# Fitting a minibinder to a Polaromonas protein

How can a small protein grip a surface where nonpolar side chains lie among charged groups and exposed loop backbone? Burying the nonpolar parts is usually favorable, but each polar group pulled out of water needs a new partner. That was the problem posed by this site on the molybdenum cofactor biosynthesis protein F N-terminal domain-containing protein from an unclassified Polaromonas.

The target sequence was: MTTSTFPASLHGKTLRWTFKDGPTKGMKFEHIFEKDGKVTWRSAGPDAKDHHDSASAAVKVSDDVHVVSYLSKESGYTLTVALNLKTGTATGFASNGKDWVQQSGSFEVLGAKG

The starting 76-residue minibinder was: GKIYKIKFTRRFEIKNEDDVRSPAFFEKLGLVDEIQKRVEEFAKKFGVSEDDVFISAFTKKEGNYVEIELIFSYEA

The predicted pose of the binder on its target:
């Protein structure tokens, strides 16, 4: 297994994630992963407020599949997700020392500039 | 674009072991089902696809209670 930074082609781009199950089913979230391991995330839509976290990493599992993880200071949960860049699907878990939830959905890549 | 918006506010009594920030707490309160119902209602009311409805949730702890604000919106 090899540890790598998040793919350069996705730096500065917004990953919009739509959940199909779990406690956030139907919600959309946007993530921007940065070279230095910082992540900005928000709920999609006109009422979005940005959240900033600095503990993130990505692991390339295959040409098409990356596992990304970050610690959300706002929720106290670590989100770890396998992103399939070929199919546009996301599957993972949000967990802490007490609880965990499985979450899956789809994602799309939005450009850094509109 | 014009933004259409509907808000709902709910209050719940919380216990010491409750983690009001957690997604599991949200599900425990039945809010997943309520959100799906409200998305359907919003989409029908405004003649839009459910997939185009944005959902925001905000949580505010007030002593032994949590207030949860659900906002459903569409930008035309």

All structures and changes in binding described here were computed, not measured.

At the start, the binder's strands lay against the target's Ala44 to Asp47 loop, while its helices and a loop met the target's Pro23, Met27 and Tyr77. Each round altered the working design, the best so far, and substitutions were kept only if they improved on it.

## The loop and strand contacts

Round 1 introduced K5R/R21N/V39K, which improved predicted affinity. Binder Arg5 kept the salt bridge that lysine had made with target Asp47 and also packed against it. In the binder's loop, Asn21 still touched target Tyr77's neighbor Ser75 and added packing and a backbone hydrogen bond at target Glu74, a job suited to a short amide. Binder Lys39 only grazed target Gly26, and binder Gln36 and Asp51 lost hydrogen bonds. The gains apparently outweighed the losses, and all three substitutions entered the working design.

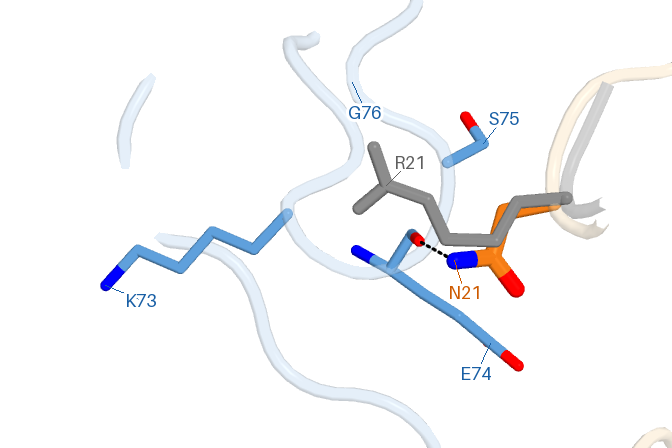
R21N is shown with the old side chain in gray, the new one in orange, and target Lys73 through Gly76 in blue. Throughout, dashed lines are the polar contacts of just the one model drawn; only those that persist from model to model count as bonds in the text.

Round 2 tried R38H/S56F, and a binder carrying them was predicted to lose much of its affinity. No reliable bound arrangement emerged. Binder Arg38 had made no lasting contact, whereas Ser56, on the second strand, had hydrogen-bonded to target Ser43. A phenyl ring may have been too large there.

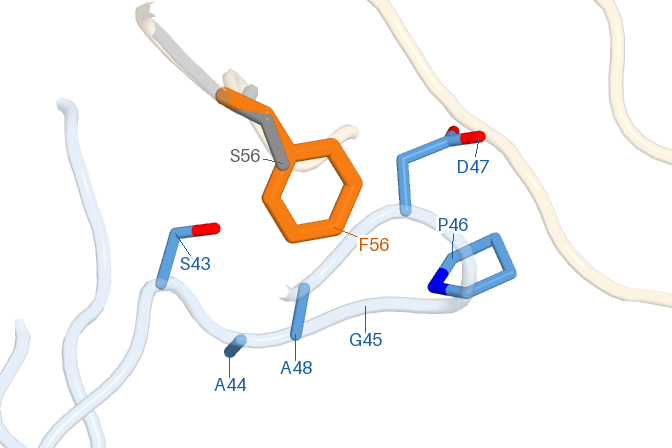
S56F is laid onto the earlier design's pose beside target Ser43 through Ala48.

Round 3 brought D19Q/E27I/D51E/F54L, which, put simply, made the modelled binder stick far less tightly. Binder Phe54, on the second strand, had rested against target Arg16, Lys28 and Ala44 through Pro46. Leucine no longer reached Arg16 or Pro46, suggesting that the ring's breadth mattered. Binder Gln19 and Glu51 stayed peripheral, and new contacts from binder Ile27 to target Pro23 and binder Ser56 to target Ala44 did not compensate.

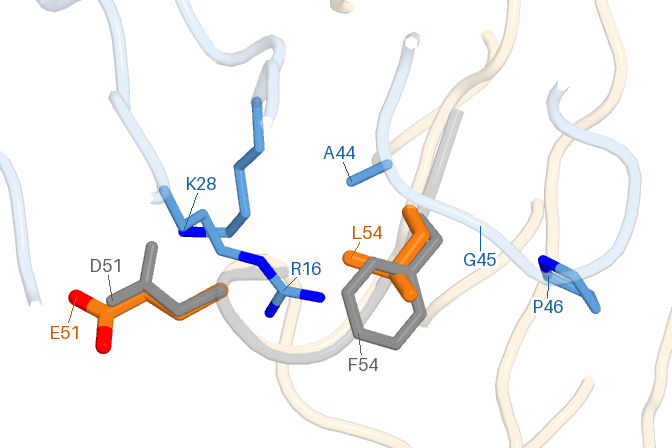
F54L and D51E appear with target Arg16, Lys28 and Ala44 through Pro46.

In round 4, the S22Y/S73M variant seemed, by prediction, to bind less strongly than the working design. Binder Ser22 had nestled against target Tyr77, which the larger tyrosine only brushed. Binder Met73 reached target Asp47, but Arg5 lost its packing there, and binder Asn21 lost its hydrogen bond. The added bulk may have displaced these neighbors.

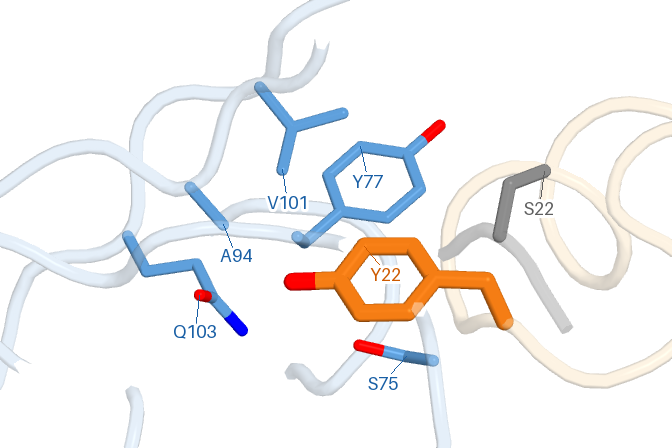
S22Y is shown near target Ser75, Tyr77 and Val101.

In round 5, F26P/E27D/F54M/I71V strongly disfavored predicted binding. The complex was too uncertain to interpret. Proline could have distorted the binder's first helix, methionine removed the ring beside target Arg16 and Lys28, and valine shortened a side chain that had met target Asp47.

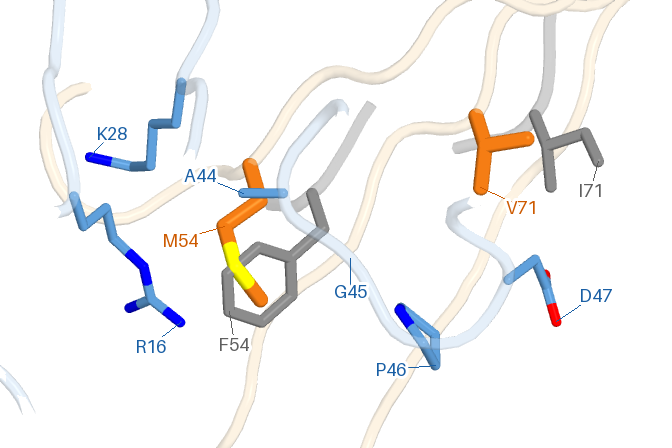
F54M and I71V appear with target Arg16, Lys28 and Ala44 through Asp47.

Round 6 tested R5N/E27V, which greatly weakened predicted affinity. Short, neutral Asn5 on the binder's first strand gave up the salt bridge to target Asp47, and binder Asn21 lost its hydrogen bond. Binder Val27 gained packing against target Pro23, apparently a poor exchange for those polar contacts.

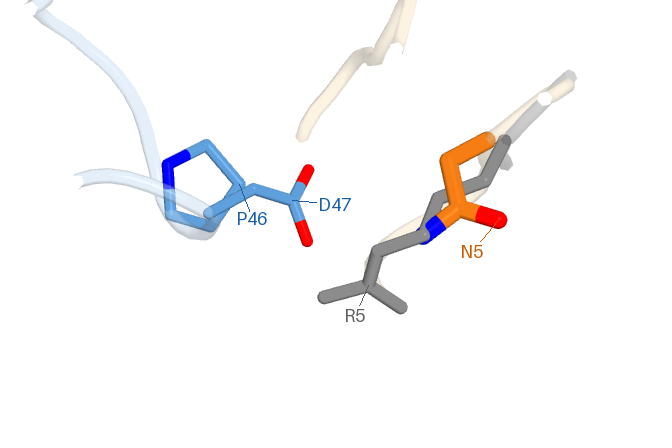
R5N is shown beside target Pro46 and Asp47.

With the binder carrying R5M/V32S/K39R in round 7, computed affinity fell steeply. The binder found no dependable placement. Methionine could not pair with the charge of target Asp47, and serine replaced the nonpolar valine that had met target Pro23 from the second helix. Either loss might have contributed.

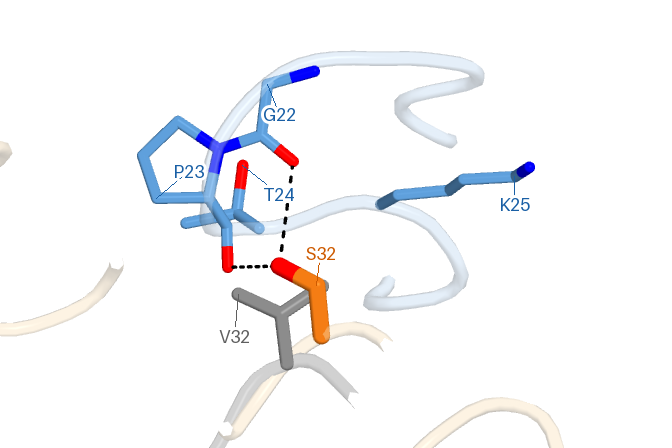
V32S is shown with target Gly22 through Lys25.

Round 8's N21H/K37R/S56V, put simply, made the binder stick far less tightly in the prediction. Binder His21 touched target Ser75 but lost the hydrogen bond to target Glu74. Binder Val56 traded serine's hydrogen bond for packing on target Ser43 and Asp47, while binder Arg37 stayed out of contact. The lost loop bond was a plausible cause, though it was not isolated.

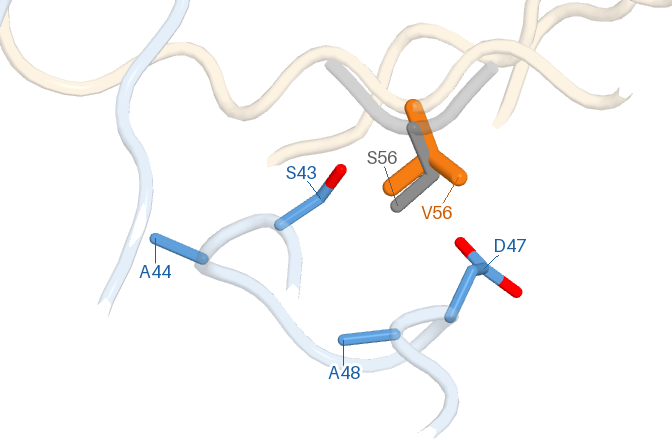
S56V appears among target Ser43, Ala44, Asp47 and Ala48.

## The binder's second strand

In round 9, the modelled F54D/I55L variant seemed to bind far less strongly than the working design. Its position on the target was unresolved. Aspartate might have looked a natural partner for target Arg16 and Lys28, but it offered little of phenylalanine's packing surface and is costly to strip of water. Leucine also reshaped the side chain facing target Met27.

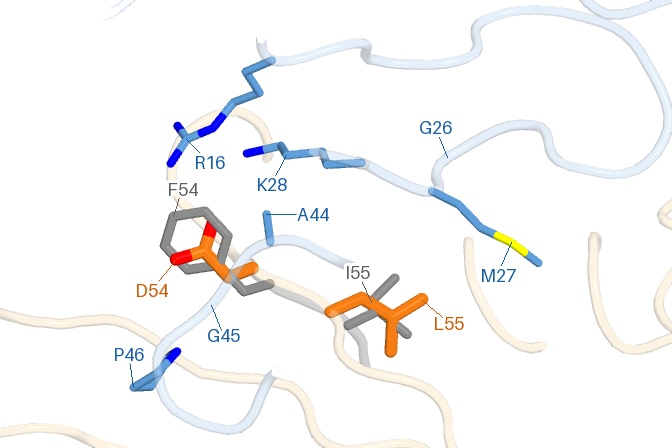
F54D and I55L appear with target Arg16, Met27, Lys28 and Ala44 through Pro46.

In round 10, D19T/I55V within the binding region disfavored predicted binding. Binder Val55, a carbon smaller than isoleucine, only skimmed target Met27, and binder Thr19 remained marginal. The binder's Pro23 gained target Thr24 but left Tyr77, and binder Asn21 lost its hydrogen bond. Both strand and loop appeared to loosen.

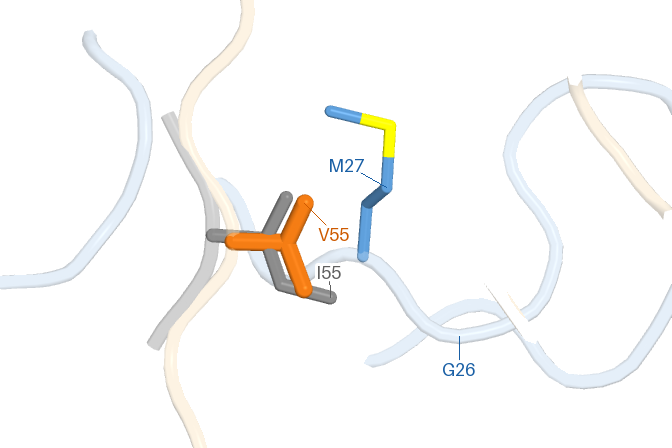
I55V is shown beside target Gly26 and Met27.

## The binder's loop and first helix

Round 11 introduced R5V/N21Y/A24N, which sharply weakened predicted affinity. No trustworthy complex was obtained. The substitutions removed the binder's partners for both target Asp47 and the backbone of target Glu74, so the effect of a polar residue at binder position 24 could not be separated out.

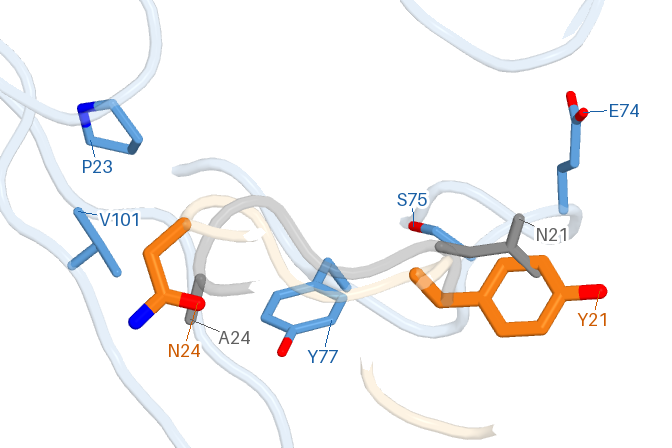
N21Y and A24N appear with target Pro23, Glu74, Ser75, Tyr77 and Val101.

When the binder carried D19N/A24L in round 12, its predicted affinity rose. Binder Asp19 had hovered near target Ser75, and asparagine, which unlike aspartate can donate a hydrogen bond, now bonded to that residue's backbone. In the first helix, binder Ala24 had scarcely reached target Pro23, whereas leucine packed against target Asp99 and Val101, presumably burying more nonpolar surface. Either or both could have helped, and both joined the working design.

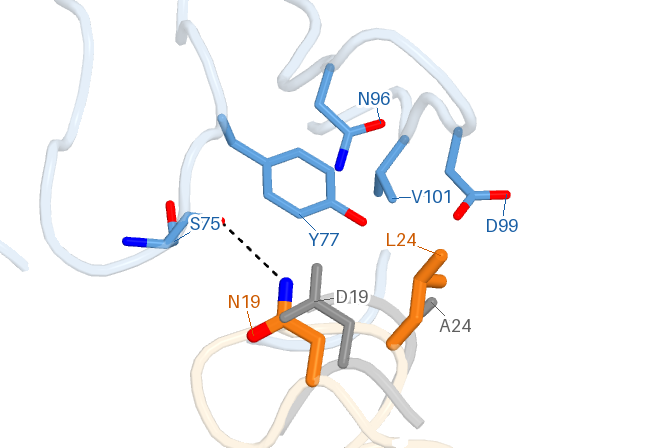
A24L and D19N appear with target Ser75, Tyr77, Asn96, Asp99 and Val101.

Round 13 tried P23M/K39S/S73N, which, in short, made the modelled binder stick far less tightly. Its contacts could not be assigned. Previously, the binder's Pro23 had lain against the target's Pro23 and Tyr77, binder Lys39 had come to hydrogen-bond with the backbone of target Gly26, and binder Ser73 had touched target Pro46. Losing proline's rigidity may also have unsettled the loop.

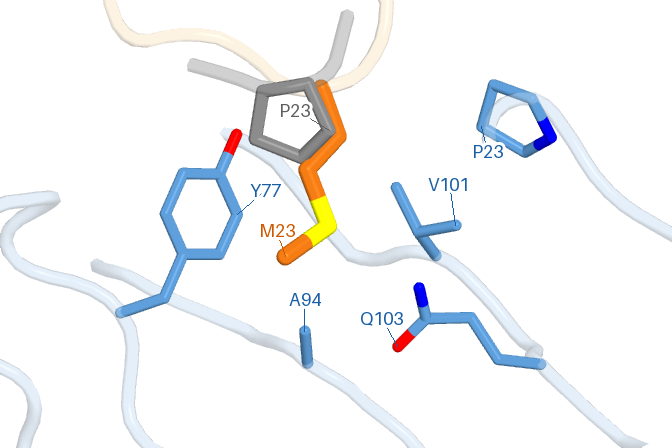
Binder P23M is shown near target Pro23, Tyr77 and Val101.

In round 14, the R5Y/N21R variant seemed, as computed, to bind much less strongly than the working design. It settled into no clear orientation. Tyrosine removed the charge facing target Asp47, and restoring the original arginine removed the amide that had bonded to target Glu74, probably weakening two separate anchors.

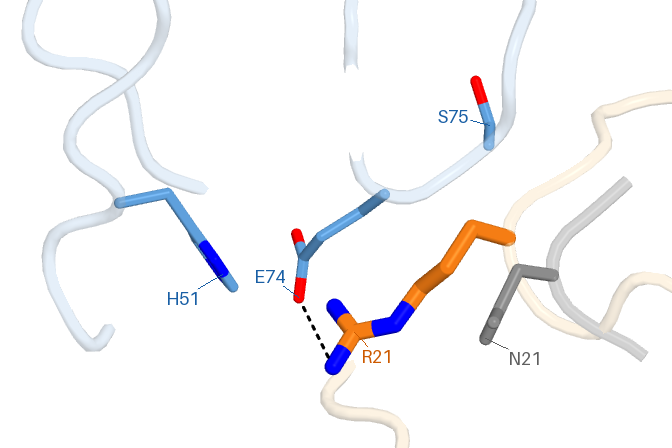
N21R is shown with target His51, Glu74 and Ser75.

In round 15, R5H/S22W/I35L/F58T heavily disfavored predicted binding. Again there was no credible complex. Binder Ser22 had by now formed a hydrogen bond to target Tyr77, in a space that tryptophan may have overfilled, and mostly neutral histidine was an unlikely partner for target Asp47. Binder Ile35 and Phe58 had made only glancing contacts.

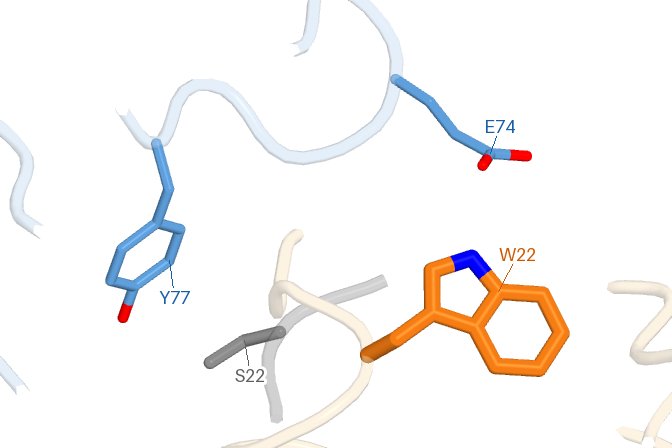
S22W is laid onto the earlier design's pose beside target Glu74 and Tyr77.

Round 16 combined R5K/N21D/L24F/I55L, which greatly weakened expected affinity. The bound geometry remained uncertain. Lysine at binder position 5 had paired with target Asp47 in the starting design, making it a less obvious suspect. Binder Asp21, however, could not donate a side-chain hydrogen bond, and binder Phe24 and Leu55 may have fitted poorly near target Val101 and Met27, respectively.

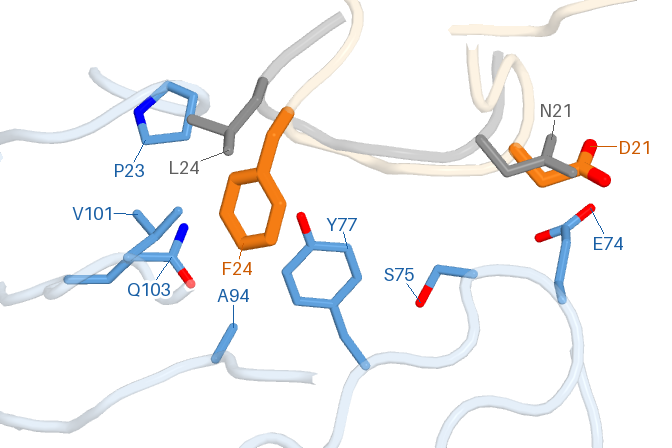
L24F and N21D are laid onto the earlier design's pose near target Pro23, Glu74, Tyr77 and Val101.

## The sheet facing target Ser43 to Lys49

With V32Y/F54W/S56T/S73H in round 17, the binder's affinity was predicted to fall a long way. No convincing fit to the target was found. Every substitution enlarged a side chain already in contact, so crowding was a reasonable guess, though no single position could be blamed.

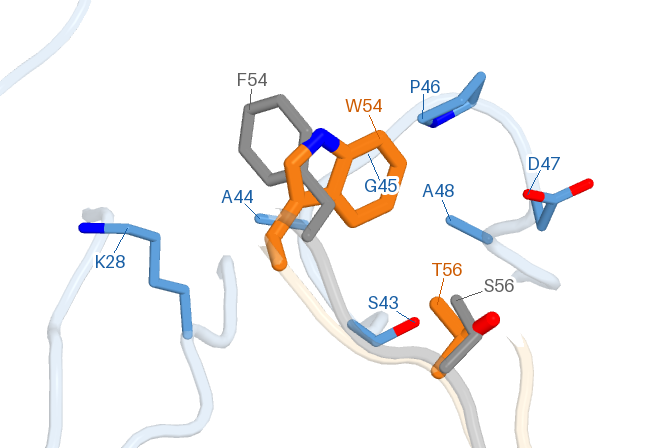
F54W and S56T are laid onto the earlier design's pose beside target Lys28 and Ser43 through Ala48.

Round 18 brought F26L/S56V/F58K/I68V, which, put simply, made the modelled binder stick more tightly. Binder Leu26 settled against target Met27, which phenylalanine had only grazed. Binder Val56 exchanged the hydrogen bond to target Ser43 for packing on target Asp47 and Ala48. Binder Lys58 replaced a loosely engaged ring with a hydrogen bond to the backbone of target Asp47, while binder Val68 stayed outside the interface.

Elsewhere, binder Leu24 took over from binder Pro23 against the target's Pro23, binder Lys39 lost its hydrogen bond, and binder Phe54 left target Pro46. All four substitutions were kept. Since S56V had also featured in round 8's large loss, its companions or its surroundings presumably made the difference.

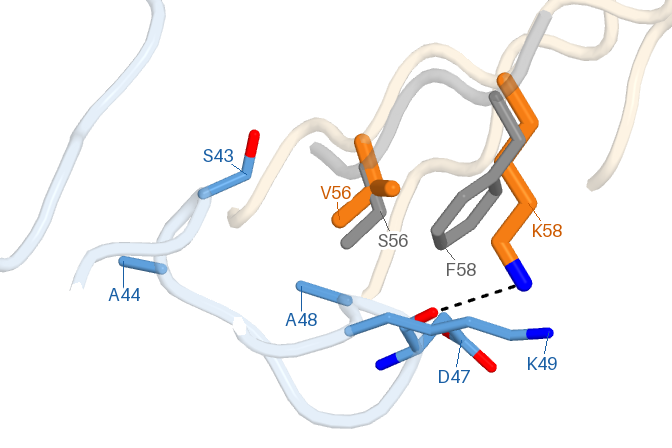
S56V and F58K appear with target Ser43, Ala44 and Asp47 through Lys49.

## The interface as a whole

The design from round 18 was the best overall and was predicted to bind far better than the start. It carried K5R/R21N/V39K, D19N/A24L and F26L/S56V/F58K/I68V in a confidently modelled complex.

Its sequence was: GKIYRIKFTRRFEIKNEDNVNSPLFLEKLGLVDEIQKRKEEFAKKFGVSEDDVFIVAKTKKEGNYVEVELIFSYEA

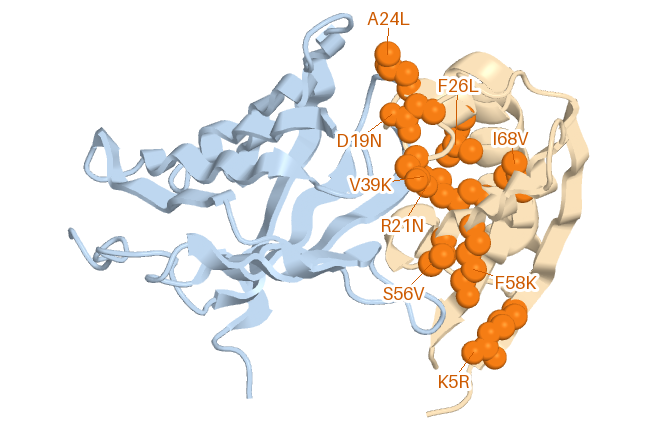
The final complex shows the target in pale blue and the binder in pale orange, with side chains that differ from the start as orange spheres.

Because substitutions always came in groups, the preferences at single positions remained inferences. On the binder's sheet, the predictions favored a positive charge at position 5, with arginine pairing with target Asp47, and phenylalanine at 54, spanning target Arg16, Lys28, Ala44 and Gly45. They also favored isoleucine at 55 against target Met27, a compact side chain at 56, and lysine at 58 reaching the target's backbone.

In the binder's loop, they favored asparagines at 19 and 21 for the backbone of target Ser75 and Glu74, followed by a small serine at 22 and a rigid proline at 23 against target Tyr77. On the helices, they favored aliphatic side chains, with leucine at 24 on target Pro23 and Val101, leucine at 26 on target Met27, and valine at 32 on target Pro23.

The predictions went against variants that removed the charge at binder position 5, replaced binder Asn21, Phe54 or Ile55, or put large rings at 22 or 56. What they favored was closely sized nonpolar packing, supported by a salt bridge and by hydrogen bonds to the target's exposed loop backbone.